The target was a polymerase beta nucleotidyltransferase domain-containing protein from a Spirochaetota bacterium, possibly a single domain of it: MKRLTPYEETVIRSFIEYFSSFSMIGSIVLYGSRSKGISNEYSDVDIAVVVDKVSHVKDIEKKIEEWNISKSPEILIHFLVINEDGLHKTEIGREILKGDILWSKQHRVQTTSST

The starting design was a 71-residue minibinder: SEQERLIDAVYDKYRERFRALFDEMRALRREMKKNYDDPEAMARFQAEYQAVRTEFHALRAEIFREIEAIL

Modelled complex:
């Protein structure tokens, strides 16, 4: 998929590897122009981090900002933290639902034994 | 812990300045996207972007100095 450069993919993979271990994070989604295939090299990279409860939004925002400061990649990634209610009840949530799921906790859980 | 509290306070102190510079760089990239076909505008926006990026990295260095003093 040519929606992201190899460097952008490497940075985002590193982000997913770290944040997927947080139990309150359910999915990480690429949305906006990069997801829609109408982007160029100057387009924003928009990443949504979906958490289970509104009470976790601020804590995860804080950890993402710390990660962003410490990793300061040469790309500018905009992170949006949203809870499940916001995902289904807001216009930005509907945009995120149309996006590309980069990682999902539920998807990984569905590989359990069927016995 | 007291160390974690002090480090959190450093991030809190600089958060809005970090966001402002980050958002300014994003806005300049959007202007470059809009003006891709205008070499004079592109040169101006690229120069502005580099100036803001320099300030952004200086801010990060300042943040790391304060965190290092706590560790």
């Amino acid at each position: 998929m040519k929606r992201l450069t190899p460097y952008e993919e490497t940075v985002i993979r590193s982000f997913i590897e770290y944040f997927s271990s947080f139990s309150m994070i359910g999915s990480i989604v690429l949305y906006g122009s990069r997801s829609k295939g109408i982007s160029n090299e100057y387009s924003d990279v928009d990443i949504a981090v979906v958490v289970d409860k509104v009470s976790h939004v601020k804590d995860i925002e804080k950890k993402i900002e710390e990660w962003n400061i410490s990793k300061s990649p040469e790309i500018l990634i905009h992170f949006l933290v949203i809870n499940e209610d916001g995902l289904h009840k807001t216009e930005i949530g509907r945009e995120i639902l149309k996006g590309d799921i980069l990682w999902s906790k539920q998807h990984r859980v569905q590989t359990t034994s069927s016995t | 812990s007291e160390q974690e509290r002090l480090i959190d306070a450093v991030y809190d102190k600089y958060r809005e300045r970090f966001r402002a510079l980050f958002d300014e760089m994003r806005a300049l990239r959007r202007e470059m996207k809009k003006n891709y076909d205008d070499p004079e505008a592109m040169a101006r926006f690229q120069a502005e972007y580099q100036a803001v990026r320099t300030e952004f990295h200086a801010l990060r260095a300042e943040i790391f100095r304060e965190i290092e003093a706590i560790l």

The site combined an acidic helical stretch of the target, carrying E65, E66 and the hydrophobic I69, with a loop containing E74 and L76, the strand residue H78, and another loop running from N40 through Y42 to D44. The binder lay across it with two helices. Its Y11, F18 and I63 gathered around target I69, its F22 and M25 met target L76, and its M32, Y36 and M42 met target Y42. Several binder arginines paired with the target's acidic side chains.

All structures and outcomes here were computed by a model, and none was measured. Each round changed the binder alone and was compared with the reference, meaning the best design up to that point.

Round 1 tried K33R, and predicted affinity held steady. In the first helix, K33 had rested against target N40 and Y42 and hydrogen-bonded to S43. Arginine kept the positive charge but only leaned on S43, which suggests that the lysine's particular contacts contributed little. The starting design remained the reference.

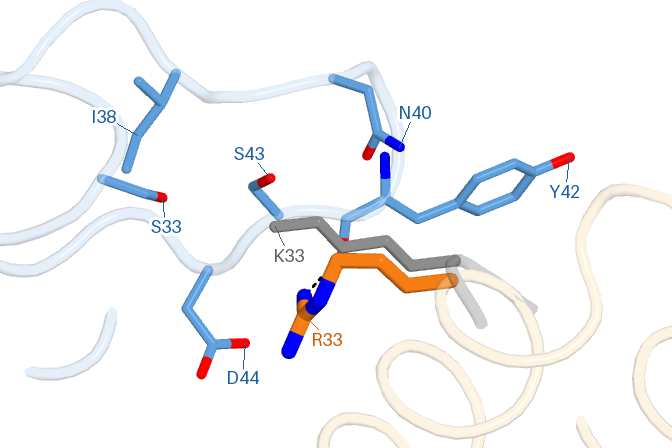
Binder K33R near target N40, Y42 and S43, with the old side chain in gray, the new one in orange and target residues in blue. Dashes in these pictures mark polar contacts in a single prediction; a bond that most other predictions lack is treated as absent in the text.

Round 2 combined Y11K with F64N, and the design ranked far lower. Y11, in the first helix, had covered target E66 and I69, while F64, in the second, had lain against S70. With both rings replaced by polar side chains, the model could not place the binder reliably. Lost nonpolar surface is a plausible cause, though the two changes cannot be separated. Neither was kept.

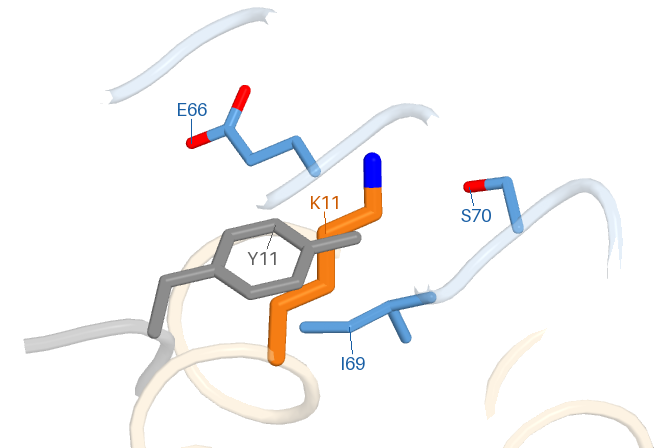
Binder Y11K beside target E66, I69 and S70.

In round 3, K33A was predicted to be tolerated, with no real gain, and was not adopted. Alanine could not reproduce the lysine's hydrogen bond to target S43, but it still touched Y42, and its backbone bonded to N40. Binder R30 also settled against target D44. A long, charged side chain seemed unnecessary at position 33.

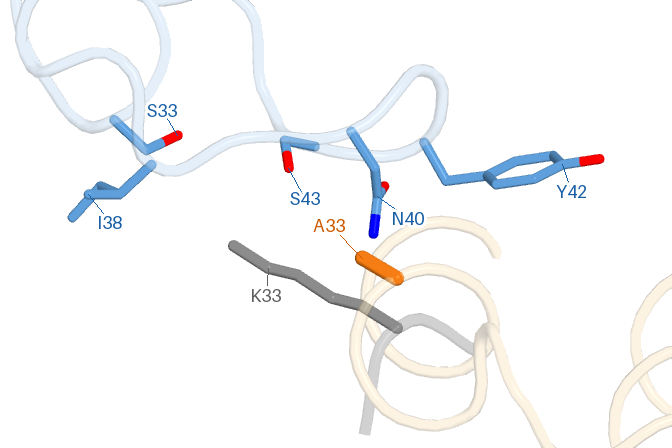
Binder K33A beside target N40, Y42 and S43.

Round 4 made R19K, and predicted affinity fell. R19, in the first helix, had formed a salt bridge with target E65, and the lysine variant had no dependable docked arrangement. Since the charge was unchanged, arginine's longer reach and its ability to offer paired hydrogen bonds to a carboxylate may have mattered. R19 stayed.

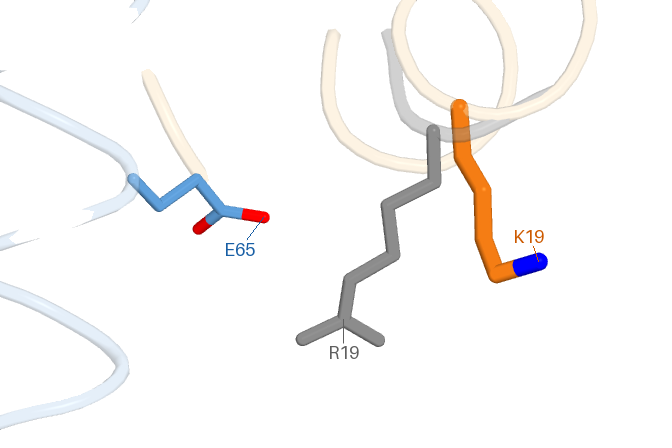
Binder R19K with target E65.

Round 5 paired F22P with I63R, which made the design much less likely to bind, by the model. F22 had contacted target L76 from the first helix, and I63 had contacted I69 from the second. No convincing complex emerged. Proline tends to disrupt the middle of a helix, and arginine brings charge to a hydrophobic contact, so either could have been responsible. Both were dropped.

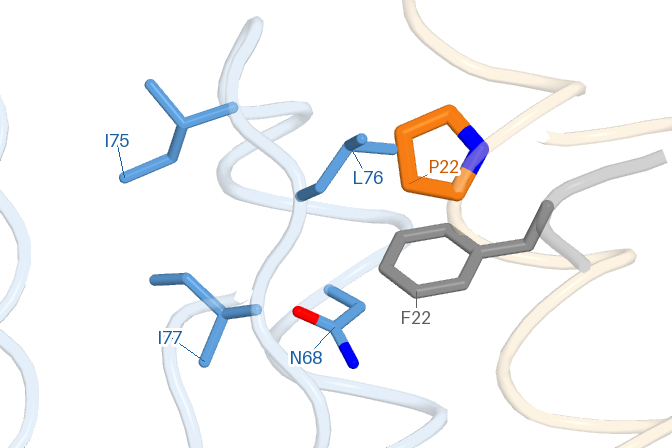
Binder F22P near target N68, I75, L76 and I77.

Round 6 introduced F18Y, which was predicted to be advantageous. The new ring in the first helix lay against target I69 just as the old one had, while binder R26 lost touch with target L76. Tyrosine preserves the aromatic surface and adds a hydroxyl, which might suit the polar surroundings of I69, but no new contact accounted for the gain. The F18Y design became the reference.

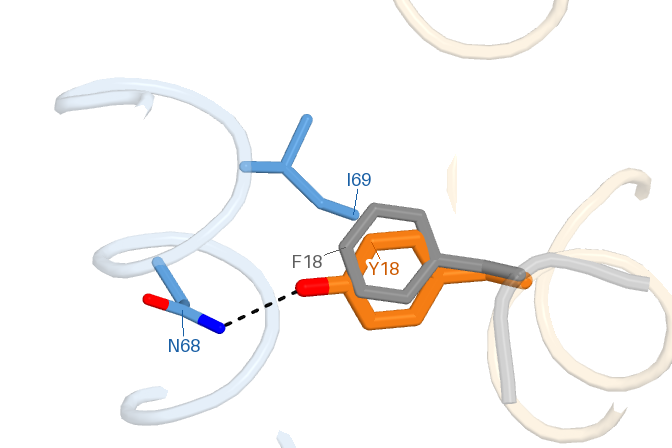
Binder F18Y beside target N68 and I69.

Round 7 tried Y18L together with R29Y, and predicted affinity dropped sharply. Y18 had covered target I69. R29, further along the same helix, had hydrogen-bonded to the backbone of target E41 and lain against Y42 and L76, despite the like charge of target R34 nearby. The variant's placement was uncertain, and the loss could reflect the missing ring at 18, the missing arginine at 29, or both. The reference was unchanged.

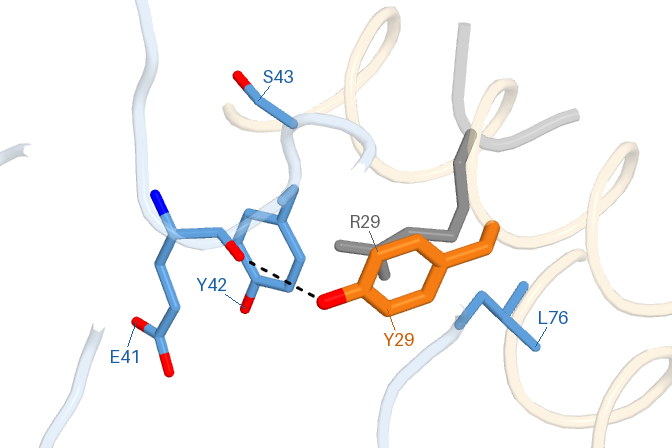
Binder R29Y among target E41, Y42, S43 and L76.

In round 8, Y11E was predicted to be severely damaging and was discarded. The tyrosine had lain over target E66 and I69, and with glutamate the model found no trustworthy binding mode. This single change probably carried a double cost, taking a ring off a hydrophobic residue and putting negative charge near an acidic one.

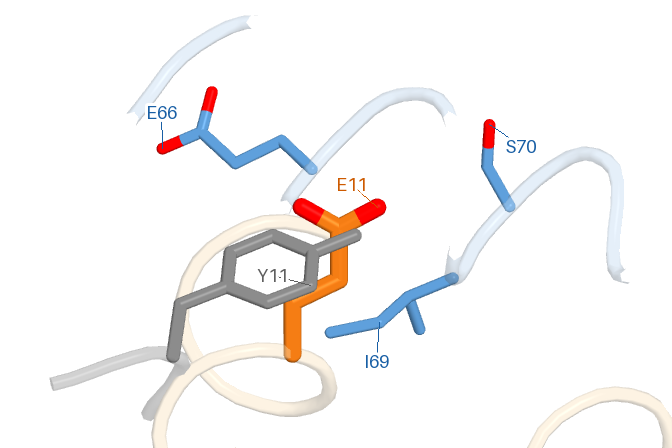
Binder Y11E next to target E66, I69 and S70.

Round 9 combined R19E and F22Y, and the pair was expected to hurt badly. The salt bridge from position 19 to target E65 gave way to neighboring negative charges. Y22 kept the contact with target L76 and also reached I77, hydrogen-bonding to its backbone. Elsewhere, binder D8 paired with target K62 as R15 left it, and binder R26 returned to L76. Repulsion at 19 is the likelier explanation, although F22Y was never tested alone. Neither change was retained.

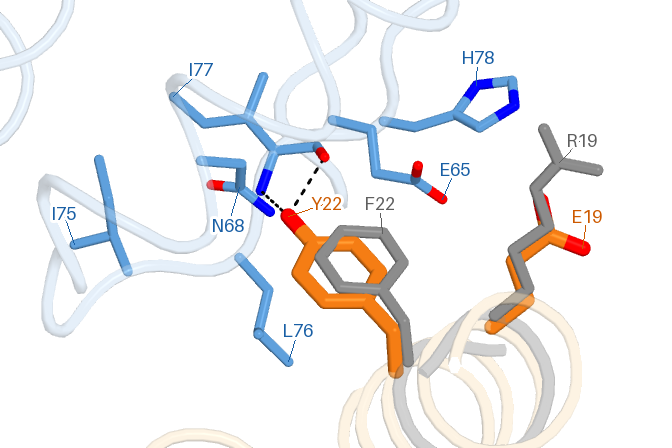
Binder R19E and F22Y with target E65, L76, I77 and their neighbors.

With Y36R in round 10, the design ranked far below the reference and was set aside. Y36, in the loop between the binder's helices, had rested against target Y42, and the arginine variant could not be docked with confidence. Arginine can stack on aromatic rings, but here it apparently could not replace the contact between the tyrosines.

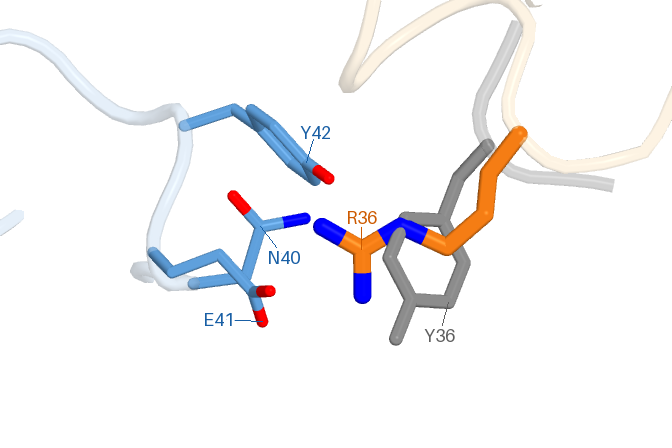
Binder Y36R laid onto the earlier design's pose, near target N40, E41 and Y42.

Round 11 reversed a charge with R53E, and binding became less likely, by the model. R53, in the second helix, had formed a salt bridge with target E74, whereas glutamate found no lasting partner. Binder R15, R60 and F64 also lost interactions with target K62, S72 and I69, respectively. The bridge may therefore have helped to seat the binder more widely. R53 was kept.

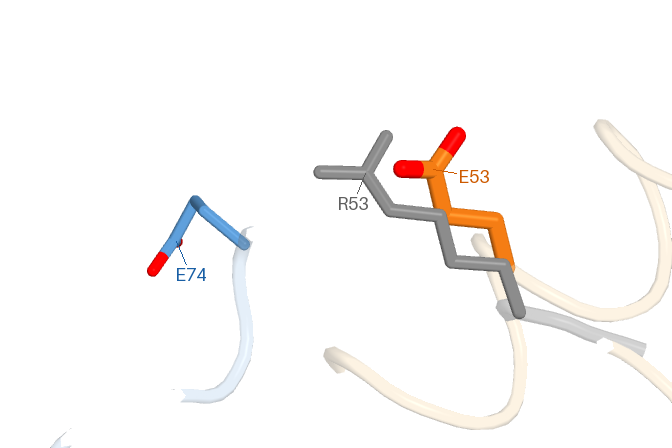
Binder R53E with target E74.

Round 12 joined R29Y to H57Y, and predicted affinity fell steeply. R29 had linked the target's E41 backbone, Y42 and L76, while H57, in the second helix, had only grazed E74. The model gave no reliable complex, and the pair was dropped. R29Y was shared with round 7, which casts suspicion on it, but in both rounds a second change could have contributed.

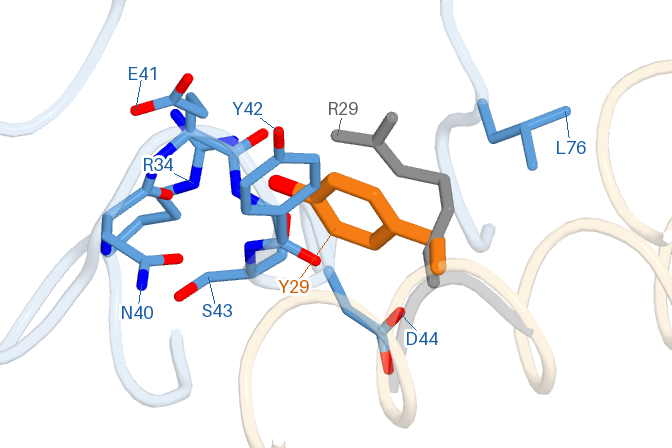
Binder R29Y laid onto the earlier design's pose, near target R34, E41, Y42 and L76.

Round 13 returned to K33A, now alongside Y18, and the ranking hardly moved. The lysine's contact and hydrogen bond with target S43 gave way to a backbone bond to N40 and contact with Y42. Binder R30 again met target D44, while R60 lost its hydrogen bond to target S72. The lysine still appeared dispensable, but the reference stood.

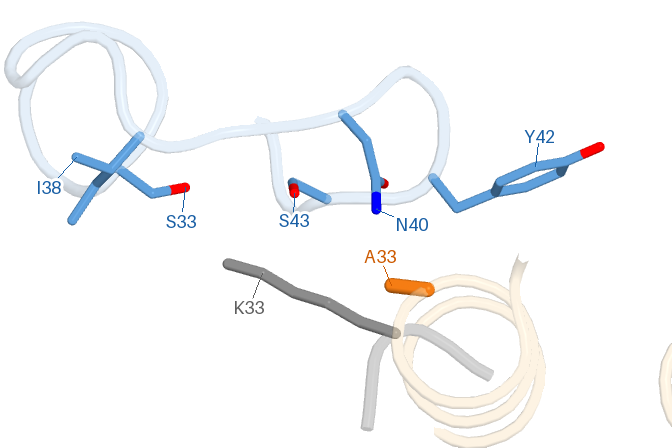
Binder K33A close to target N40, Y42 and S43.

Round 14 revisited R19K on the same reference, and it was again expected to hurt. Lysine made no persistent contact with the target, so the bridge to E65 was gone. Binder D8 gained a salt bridge to target K62, but binder R15 and Y49 lost contact with target K62 and L76. Positive charge alone did not seem enough at 19, and arginine remained.

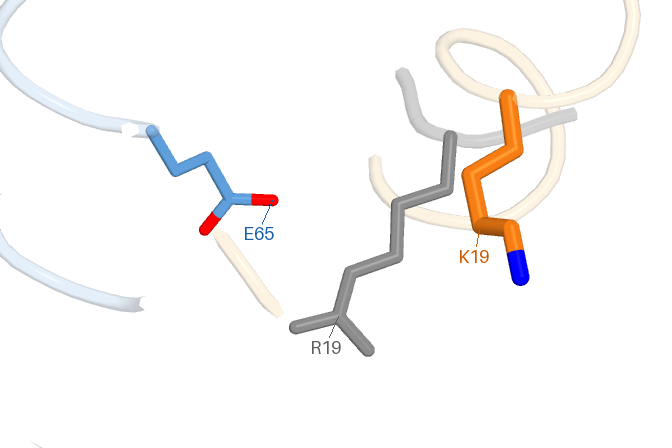
Binder R19K near target E65.

Round 15 combined Y11F with R26H, and predicted affinity rose. F11 covered target E66 and I69 as tyrosine had, suggesting that the ring mattered more than its hydroxyl. H26, also in the first helix, gave up the arginine's salt bridge to target D44 but kept contact with H78 and added L76.

Nearby, binder Y18 gained a hydrogen bond to target E65, and F22 shifted from target L76 to N68 and I69. Binder K33 lost its bond to target S43, and Y49 left target L76. The gain cannot be assigned to either change alone, and both passed into the new reference.

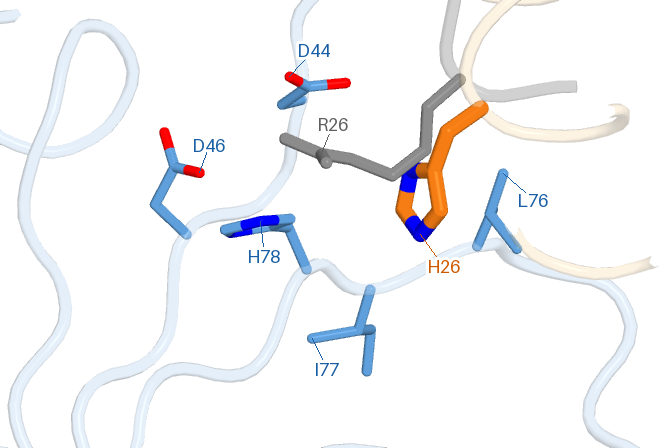
Binder R26H among target D44, L76 and H78.

In round 16, K33R left the design about as likely to bind as before, by the model, and was not taken up. Arginine touched target Y42 and S43 just as lysine had, while binder F22 traded contact with target I69 for L76. Position 33 again seemed indifferent to the exchange.

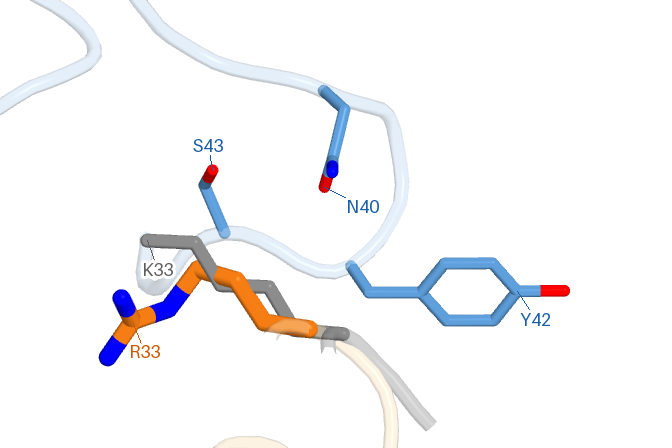
Binder K33R alongside target N40, Y42 and S43.

Round 17 made R60W, a change predicted to be highly damaging. From the second helix, R60 had hydrogen-bonded to the backbone of target I69 and S70 and lain against I69 and S72. With tryptophan, the binder had no well-defined position. Backbone carbonyls at the end of a helix suit a flexible, positively charged hydrogen-bond donor, a role that a rigid indole probably could not fill. R60 was retained.

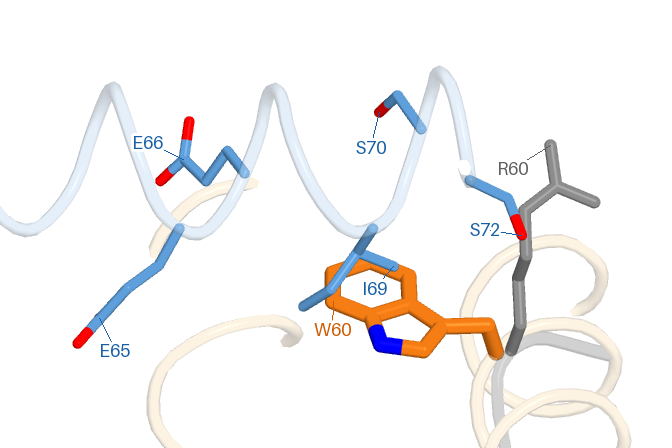
Binder R60W laid onto the earlier design's pose, near target I69, S70 and S72.

Round 18 tried M32Q, which was predicted to be neutral and was not carried forward. Near the end of the first helix, glutamine rested on target Y42 as methionine had, so a polar side chain of similar length seemed adequate. Binder F22 lost contact with target I69, and R29 lost its bond to the target's E41 backbone, suggesting that this bond alone was not essential.

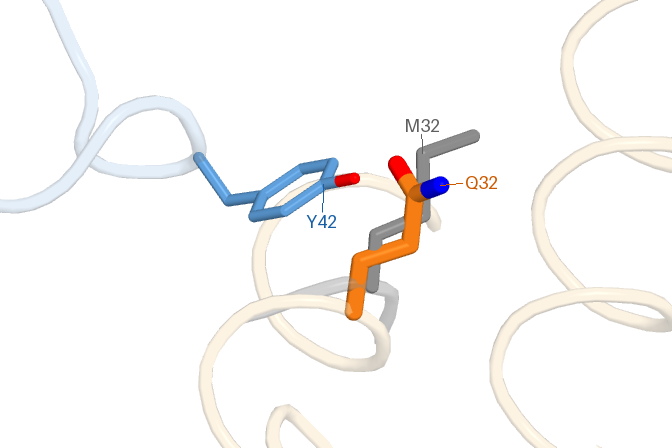
Binder M32Q with target Y42.

Round 19 introduced F22M, and predicted affinity rose substantially. F22 had pressed against target N68 and I69, whereas methionine only brushed N68 and L76. Binder Y18 switched its hydrogen bond from target E65 to N68, and F64 left target S70. The contacts do not readily explain so large a gain, though a slimmer, flexible side chain that still suits a helix may have let its neighbors settle. This design became the reference.

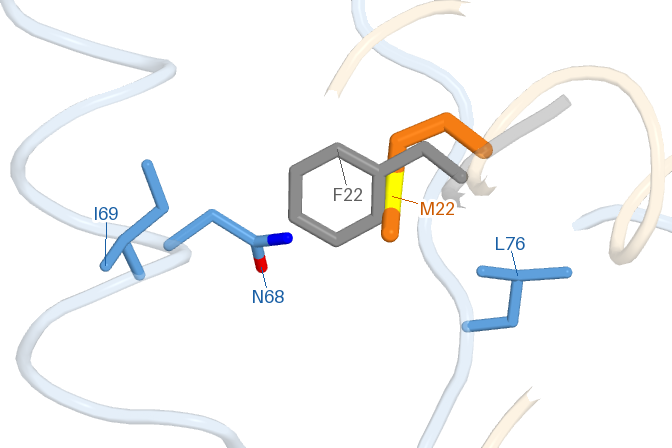
Binder F22M near target N68, I69 and L76.

The design from round 19 was the best overall. It carried Y11F, F18Y, F22M and R26H, ranked far above the start and had a confidently predicted interface: SEQERLIDAVFDKYRERYRALMDEMHALRREMKKNYDDPEAMARFQAEYQAVRTEFHALRAEIFREIEAIL

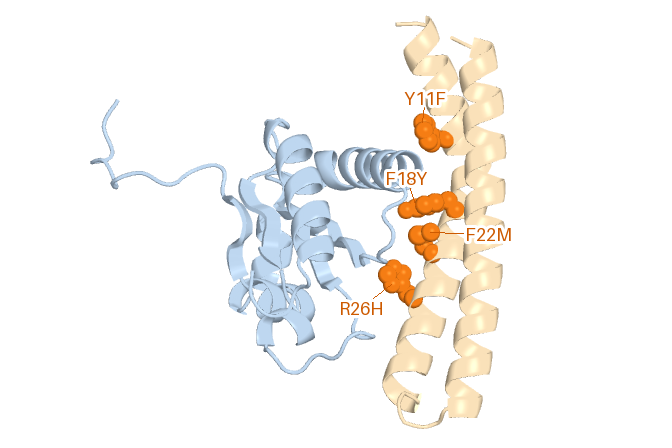
The whole final complex, with the target in pale blue, the binder in pale orange and the side chains that differ from the start as orange spheres.

Taken together, the predictions favored a binder that surrounded target I69 with nonpolar surface, supplied here by F11, Y18, F56 and I63. Rings suited binder positions 11 and 18, with tyrosine preferred to phenylalanine at 18. Methionine was favored over phenylalanine at 22, and histidine at 26 lay against target L76 and H78, although it was only tested together with F11. At the other end of the site, target Y42 appeared to need the binder's tyrosine at 36, while position 32 accepted glutamine and position 33 accepted arginine or alanine.

The predictions also favored arginine at binder position 19 for target E65, at 53 for target E74, and at 60 for the target backbone at I69 and S70. Arginine at 29 was worth keeping too, on the weaker evidence of paired changes. They argued against acidic side chains facing the target's glutamates, lysine at 19, arginine at 36 and tryptophan at 60, and, less directly, against proline within the first helix or charged replacements in the cluster around target I69.